# Redesigning a helical minibinder against ureidoglycolate lyase

Target, ureidoglycolate lyase from Eubacteriales (possibly one domain of it): MKKLMVKNILDSDFSVYGRCVNLLSPSSPCIGEKPIRFYRDMMPLGGNETLSLSVTAVEPMKMIVDVLEFHSNTGECFLSLDGDTCICVGAATADPYPQAETLEAFFVPSGTAVYIHPGVWHYAPYPAGEHPIHSLVMLPQRTYANDCYKCELKADEVMELEI

Starting binder, a 90-residue minibinder: MRRKAEKAFIDFLDAVANGEDNYTVHVRLHDLIKAMQAAGATPAAFGAIYKLYAKLRKASPEELEEFFRPIRSRRARRRYVRRVLRELGL

The predicted pose of the binder on its target:
């Protein structure tokens, strides 16, 4: 099985796949002073569509990447509430199948919000440790039904993420 | 429509050329992708735009000058945008 080494998303150029911001160390323009400071405009999320708040709950598991998906009409914002995660992403493709050479893996510290560009291949975040995680997901309502294109990887292209 | 995608692409490039902040440039990128979606673009076309965005985001001031010099004028920038969109199937 192929291995894909993770990189810290905060030390990487993620911009082909999306954006990320460390919400726990904000650096955007600040309104107010201690004890109440508002860091405005950290990351645009797009559209005027009705958003739905969802959660992806993931039990500790071997980090096998055998399915990827994309959304055509929206980006996806997600944030782990309770632990570090790893993700696999792939560049947007013409075919409904990812290009294996564009797949990269990232370690995402808890408290880091991630935005995935429309069309970029991704899947659920994996717990990086031994505890379950709950990842907040912000998407337009019913994206899972109306705008979700899943692909199973060929057996020789299935990968394991490695910290 | 292609015209909306052309305008959004020009607005994106203008934001980069004018040194507007990262948040503003990202808003322009989102608007460009949305206009391309409305014009019937496929994910492959989006990928090409994301590569350009990543390149410009990493670019030194010298690299930005090199990129923008041949498209400094409004006419040249419009011609560039039209050519790229055509190459992407729009």
């Amino acid at each position: 099985m192929k291995k894909l080494m993770v990189k810290n998303i905060l030390d990487s150029d993620f911009s082909v796949y999306g954006r990320c911001v460390n919400l726990l160390s904000p650096s955007s323009p600040c309104i107010g002073e201690k004890p109440i400071r508002f860091y405005r405009d950290m990351m645009p999320l797009g559209g005027n569509e009705t958003l739905s708040l969802s959660v992806t709950a993931v039990e500790p598991m071997k980090m096998i990447v055998d399915v990827l998906e994309f959304h055509s009409n929206t980006g996806e914002c997600f944030l782990s509430l309770d632990g570090d995660t790893c993700i696999c992403v792939g560049a947007a493709t013409a075919d409904p199948y990812p290009q294996a050479e564009t797949l990269e893996a990232f370690f995402v510290p808890s408290g880091t919000a991630v935005y995935i560009h429309p069309g970029v291949w991704h899947y659920a975040p994996y717990p990086a440790g031994e505890h379950p995680i709950h990842s907040l997901v912000m998407l337009p309502q019913r994206t899972y039904a109306n705008d979700c294109y899943k692909c199973e990887l060929k057996a020789d292209e299935v990968m394991e993420l490695e910290i | 429509m292609r015209r909306k995608a052309e305008k959004a692409f020009i607005d994106f490039l203008d934001a980069v050329a004018n040194g507007e902040d990262n948040y503003t440039v990202h808003v322009r990128l989102h608007d460009l992708i949305k206009a391309m979606q409305a014009a019937g673009a496929t994910p492959a076309a989006f990928g090409a735009i994301y590569k350009l965005y990543a390149k410009l985001r990493k670019a030194s001031p010298e690299e930005l000058e090199e990129f923008f010099r041949p498209i400094r004028s409004r006419r040249a920038r419009r011609r560039y945008v039209r050519r790229v969109l055509r190459e992407l199937g729009l």

The target belongs to an enzyme family that splits ureidoglycolate into glyoxylate and urea. Every effect described here rests on an interface score from a structure prediction model, so structures and outcomes alike are computed, not measured. Whether any of these designs really binds is unknown.

The modelled site is formed by target loops around Asp13 to Val16, Asp41 to Gly47, Ser72, Ala92 to Ala94 and His117 to Val120, with Arg19, Phe70 and Tyr115 on strands. It is largely nonpolar, with one basic residue, Arg19, and two acidic ones, Asp13 and Asp41.

The binder meets it with two helices. On helix 2, Tyr23 lies against target Asp41, Met43 and Pro44, His26 H-bonds to Arg19, Val27 touches Pro44, His30 reaches Gly46 and Gly47, Ile33 meets Pro118, and Gln37 H-bonds to the backbone of Ser72. On helix 3, Ala44 sits against Ala94, Tyr50 fills a pocket lined by Val16, His117, Pro118 and Val120, Tyr53 and Ala54 cover Ser15, and Lys58 pairs with Asp13.

Each mutant below was compared with the baseline, meaning the best design up to that point.

## Y23S/P43A/Y53Q

What was modelled first was Y23S/P43A/Y53Q, and it appeared to impair predicted binding severely. The baseline stayed. Tyr23 had covered target Asp41, Met43 and Pro44, and Tyr53 had covered Ser15, while Pro43 only grazed its neighbours. The mutant could not be placed reliably, so its new contacts are unknown. Losing two aromatic rings at once is a likely reason, though the three mutations cannot be separated.

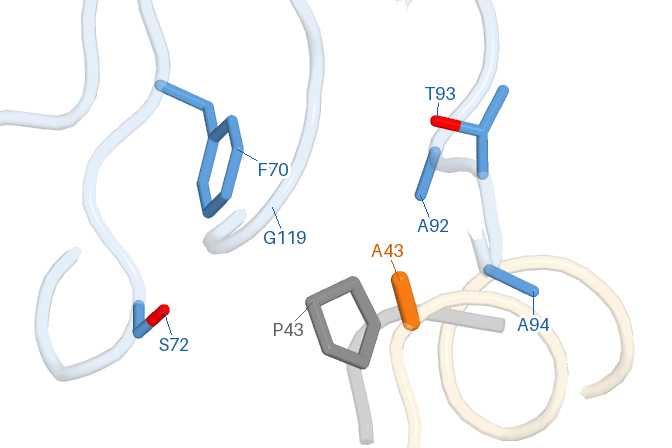
P43A laid onto the earlier design's pose, near target residues Phe70, Ser72, Ala92, Thr93, Ala94 and Gly119, with the old side chain gray, the new one orange and the target blue. These views use one predicted model apiece and draw its polar contacts as dashes; only those that persist from model to model count as bonds in the text.

## Y23H/Q37M/P43L

Model output for Y23H/Q37M/P43L: strongly impaired predicted binding, and the baseline was kept. Gln37 had H-bonded through its side chain to the backbone of target Ser72, which Met cannot do. That may have contributed, but Tyr23 and Pro43 changed too, and the mutant's pose was too uncertain to show what replaced the old contacts.

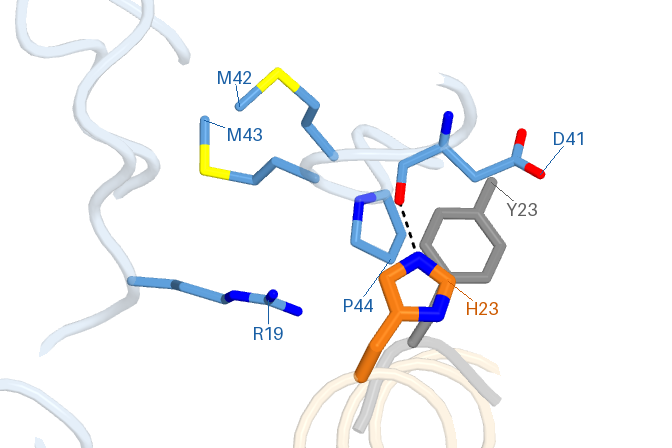
Y23H beside target residues Arg19, Asp41, Met42, Met43 and Pro44.

## I33A

The predicted affinity conferred by I33A trailed that of the baseline by a wide margin, so Ile33 remained. This mutation stood alone, which makes the result easier to read. Ile33 had rested against target Pro118. Ala is also nonpolar but much smaller, and the lost hydrophobic surface is the probable cause. No dependable pose emerged for the mutant.

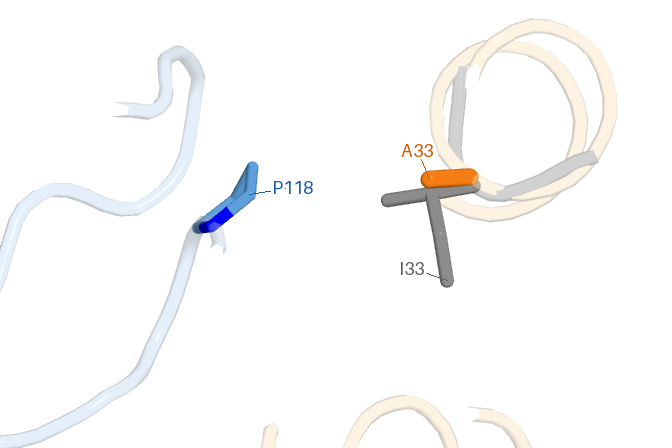
I33A laid onto the earlier design's pose, facing target residue Pro118.

## H26F/L29Y/Y50F

Mutant H26F/L29Y/Y50F, scored against the target: a large predicted loss in affinity. The baseline was unchanged. His26 had H-bonded to target Arg19, and the Tyr50 side chain had H-bonded to the backbone of Pro118. Phe can do neither, which may explain the drop. Leu29 had only skimmed His117. The model gave no trustworthy view of the new side chains.

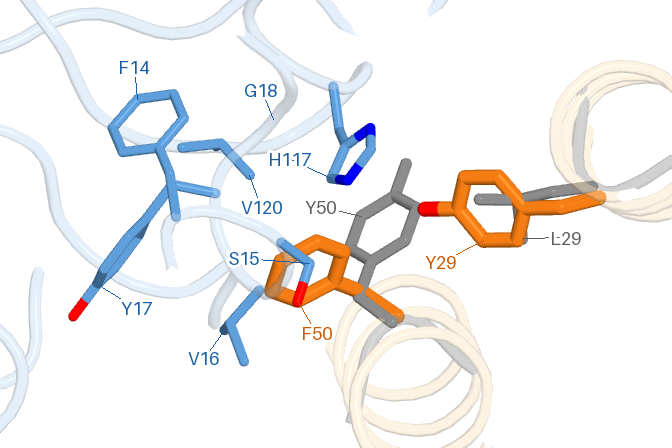
Y50F and L29Y laid onto the earlier design's pose, near target residues Phe14, Ser15, Val16, Tyr17, Gly18, His117 and Val120.

## I33L/G47L/K58Y

I33L/G47L/K58Y probably impairs binding, and by a large predicted margin; none of it was carried forward. Lys58 had formed a salt bridge with target Asp13, and Tyr carries no charge to replace it. That is a reasonable suspect, but Ile33 had also met Pro118, Gly47 had sat lightly near Ala92, and the mutant's placement was unresolved.

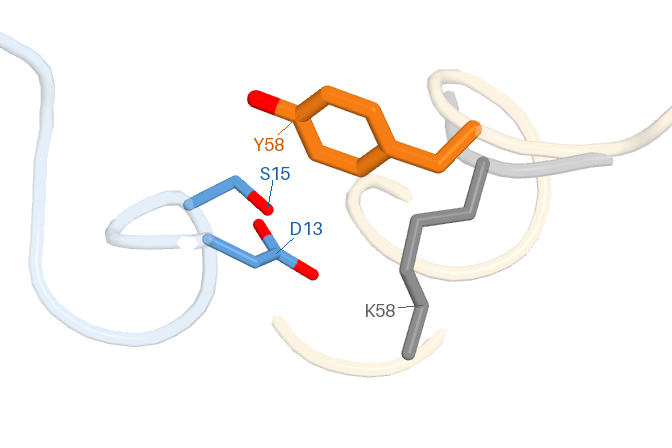
K58Y laid onto the earlier design's pose, near target residues Asp13 and Ser15.

## Y23F/H26E/F46W

Y23F/H26E/F46W vs. the baseline (binding): a plain predicted advantage to the mutant. All three mutations were carried into the new baseline. Phe23 kept Tyr23's contacts with target Asp41, Met43 and Pro44. Glu26 stayed against Arg19 and Pro44 but exchanged the H-bond to Arg19 for a salt bridge. Trp46 settled on Ser72, Pro118 and Gly119, where Phe46 had made only slight contact. Better charge pairing and a larger aromatic surface are both plausible contributors, and the model does not apportion the gain.

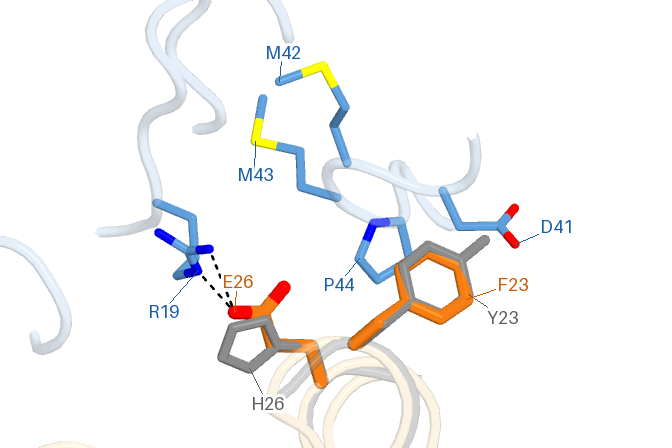
Y23F and H26E beside target residues Arg19, Asp41, Met42, Met43 and Pro44.

## H30R/Y53R/A54E

What was modelled next was H30R/Y53R/A54E, and it appeared to impair predicted binding badly. The baseline stood. In it, His30 H-bonded to target Tyr115 and to the backbone of Pro44, Tyr53 lay on Ser15, and the small Ala54 nestled against Ser15 and Val16. Putting charged chains where Tyr and Ala had packed may be costly, but no mutation was tested alone and the pose was unclear.

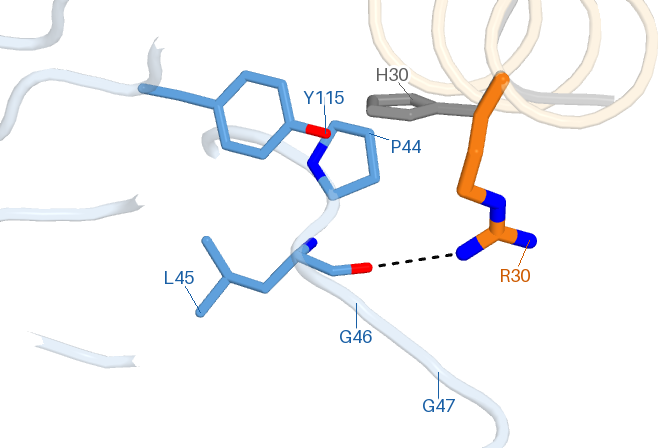
H30R beside target residues Pro44, Leu45, Gly46, Gly47 and Tyr115.

## F23M

Model output for F23M: strongly impaired predicted binding, so Phe23 was retained. Here the mutant's pose was readable, and Met23 still touched target Asp41, Met43 and Pro44. Elsewhere, His30 lost its packing on Gly46 and Tyr50 its packing on Pro118. Met is nonpolar and fairly large but lacks an aromatic ring, a difference that may matter here. The contacts at position 23 alone do not account for so large a drop.

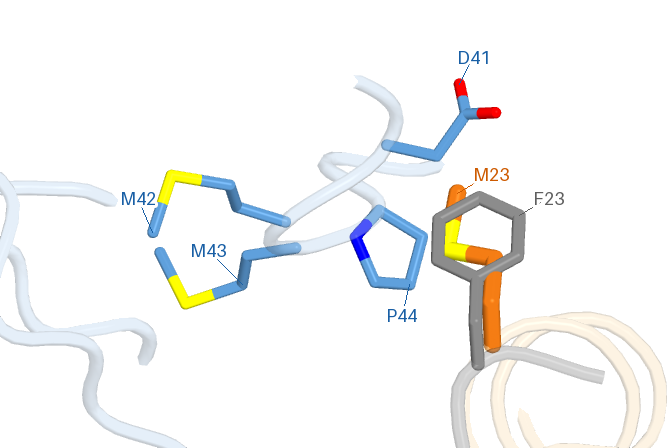
F23M beside target residues Asp41, Met42, Met43 and Pro44.

## E26L/V27W/Q37N

The predicted affinity conferred by E26L/V27W/Q37N trailed that of the baseline by a large margin, and the baseline was kept. Glu26 had paired with target Arg19, Val27 had packed against Pro44, and Gln37 had H-bonded to the backbone of Ser72. Leu26 removes the negative charge facing Arg19, a likely part of the problem. The other two mutations could also have contributed, and the mutant's contacts could not be read.

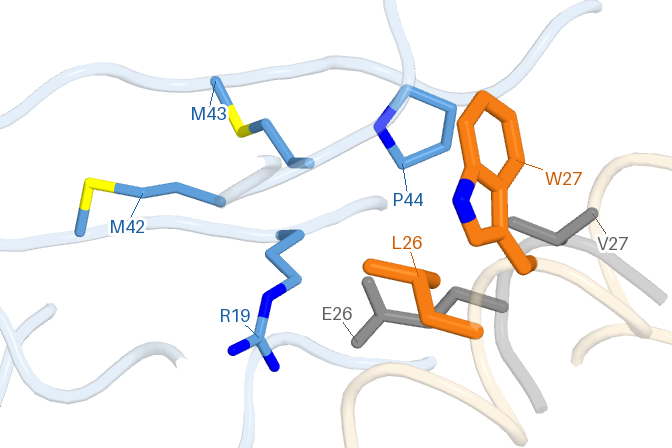
E26L and V27W beside target residues Arg19, Met42, Met43 and Pro44.

## Y50L

Mutant Y50L, scored against the target: a large predicted loss in affinity. Tyr50 therefore stayed. This single mutation affected a residue that packed on target Val16, His117, Pro118 and Val120 while its side chain H-bonded to the backbone of Pro118. Leu is nonpolar but has neither the ring nor the hydroxyl, and losing both probably explains the result. The mutant had no well-defined pose.

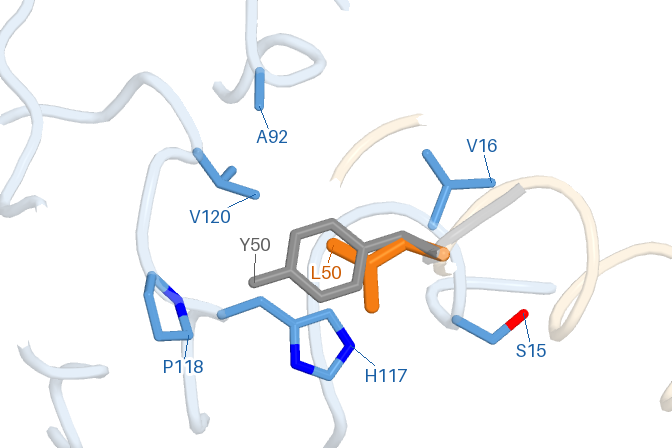
Y50L beside target residues Ser15, Val16, Ala92, His117, Pro118 and Val120.

## L29T/A44R/A54L

L29T/A44R/A54L probably impairs binding, again with a large predicted effect, and the baseline was unaltered. Ala44 had sat against target Ala94, and Ala54 against Ser15 and Val16; Leu29 had merely brushed His117. Both alanines gave way to much larger side chains, which may not fit such close contacts. The pose was too uncertain to confirm a clash.

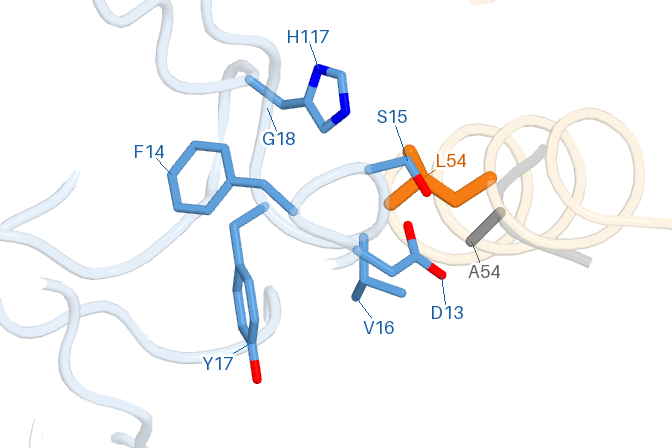
A54L laid onto the earlier design's pose, near target residues Asp13, Phe14, Ser15, Val16, Tyr17, Gly18 and His117.

## Q37R

Q37R vs. the baseline (binding): a plain predicted advantage to the mutant, which became the new baseline. Gln37 had H-bonded to the backbone of target Ser72. Arg37 gave that up and lay against Asn73 instead. The mutation was made alone, so the predicted gain belongs to it, but exchanging an H-bond for one packing contact does not obviously explain an improvement.

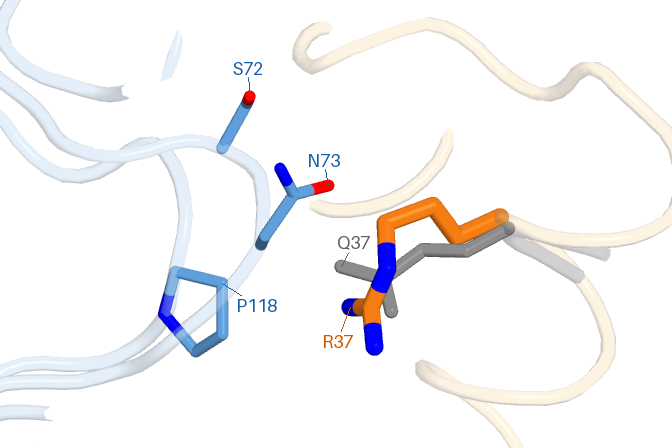
Q37R beside target residues Ser72, Asn73 and Pro118.

## E26Q/A44T/A54L

What was modelled here was E26Q/A44T/A54L, and it appeared to impair predicted binding heavily. The baseline held. Gln is close to Glu in size but uncharged, so it cannot keep the salt bridge with target Arg19, a probable contributor. Ala44 and Ala54, which had packed on Ala94 and on Ser15 and Val16, were also enlarged. With no reliable pose, the shares remain unknown.

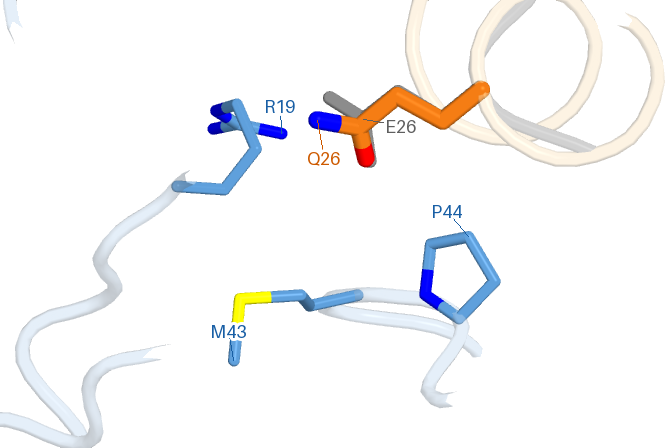
E26Q laid onto the earlier design's pose, near target residues Arg19, Met43 and Pro44.

## N22E/H30D/R37S

Model output for N22E/H30D/R37S: plainly improved predicted binding, and all three mutations were carried forward. His30 had packed on target Pro44, Leu45, Gly46 and Tyr115 and H-bonded to the backbone of Pro44. Asp30 kept only Gly46 but gained a salt bridge with Arg19. The binder's own Arg57, previously close to the like-charged Arg19, now paired with Asp13. Improved charge pairing may explain the gain. Residue 22 had no steady contact before or after, and Ser37 lost Arg37's contact with Asn73.

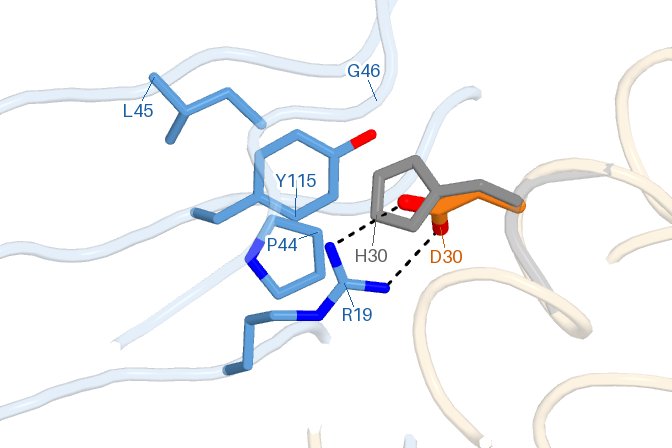
H30D beside target residues Arg19, Pro44, Leu45, Gly46 and Tyr115.

## W46Y/A54N/K58R

The predicted affinity conferred by W46Y/A54N/K58R trailed that of the baseline, plainly but not drastically, and the baseline stayed. Tyr46 H-bonded to the backbone of target Ser72 and still met Pro118, but lost Trp46's contact with Gly119. Asn54 H-bonded to Asp13 and Ser15, Arg58 preserved the salt bridge with Asp13, and Ser37 gained an H-bond to Asn73. Extra H-bonds thus came with a worse prediction; the smaller ring at position 46 is one possible reason.

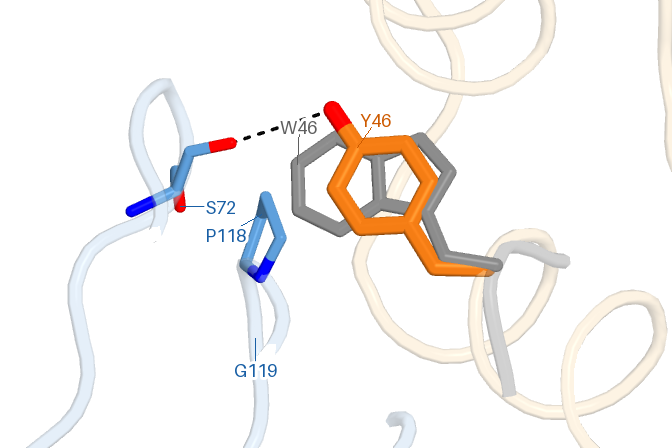
W46Y beside target residues Ser72, Pro118 and Gly119.

## F23A/I33M/P43S

Mutant F23A/I33M/P43S, scored against the target: a large predicted loss in affinity. The baseline was kept. Ala23 retained only marginal contact with target Asp41 and Pro44, Met33 had no lasting contact, and Ser43 lost Pro43's packing on Phe70. Reduced hydrophobic surface is the likely theme, though the three losses cannot be weighed separately.

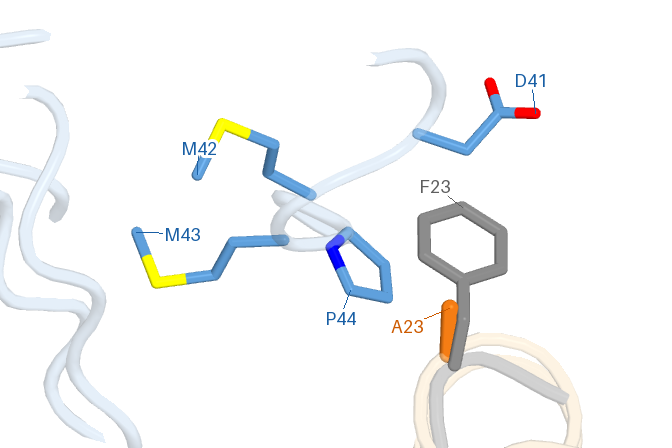
F23A beside target residues Asp41, Met42, Met43 and Pro44.

## E26A/D30I/P43T

E26A/D30I/P43T probably impairs binding, with a plain predicted loss, so the baseline remained. Ala26 and Ile30 still packed nearby, but both salt bridges with target Arg19 were gone. Removing two negative charges facing a basic residue is the likeliest reason. Thr43 swapped packing on Phe70 for an H-bond to the backbone of Thr93, and at the other end Arg57 and Lys58 lost contacts with Asp13.

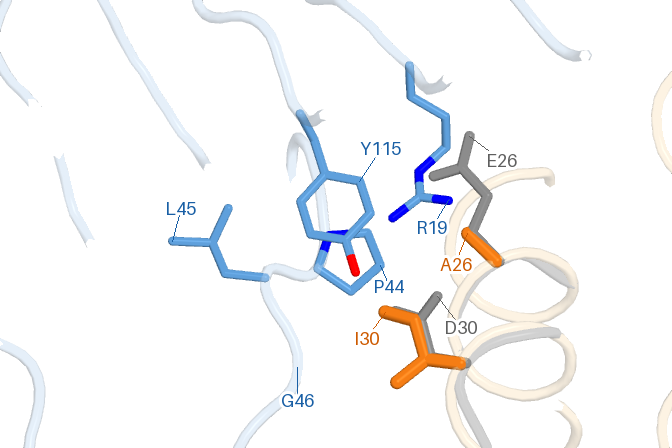
D30I and E26A beside target residues Arg19, Pro44, Leu45, Gly46 and Tyr115.

## The best design

The best design overall was the N22E/H30D/R37S mutant, which also carries Y23F, H26E and F46W. Its predicted binding was far better than the starting design's, and its interface was modelled with confidence.

Final binder: MRRKAEKAFIDFLDAVANGEDEFTVEVRLDDLIKAMSAAGATPAAWGAIYKLYAKLRKASPEELEEFFRPIRSRRARRRYVRRVLRELGL

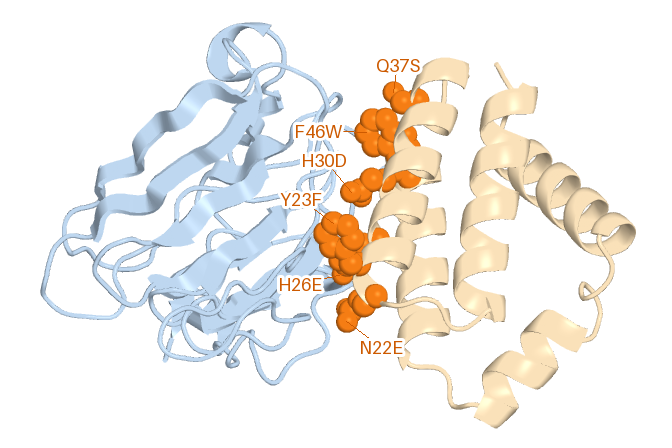
The whole final complex, with the target pale blue, the binder pale orange and the side chains that differ from the start shown as orange spheres.

## What this target wants from a binder

The predictions favor Phe or Tyr at position 23, against target Asp41, Met43 and Pro44. Met failed there on its own; Ser, His and Ala failed only in combinations. Tyr50 looks equally important, since Leu alone was very damaging. Ile33 should stay large and nonpolar: Ala alone was costly, and Leu and Met appeared only in losing sets. Trp46 is favored over Phe or Tyr, but never in isolation.

Around Arg19, the predictions favor acidic side chains at positions 26 and 30. Around Asp13, they favor basic ones at 57 and 58. This charge pattern fits the results, although each supporting mutation came with others.

Pro43, small Ala44 and Ala54, and Tyr53 are best left alone, as every set that changed them lost. Position 37 is more forgiving: Arg helped by itself, and Ser was later accepted within an improving set.

What to avoid, on these predictions, is shrinking the hydrophobic residues at 23, 33 and 50, stripping the negative charge facing Arg19, or trading packing for extra H-bonds on the assumption that they will compensate.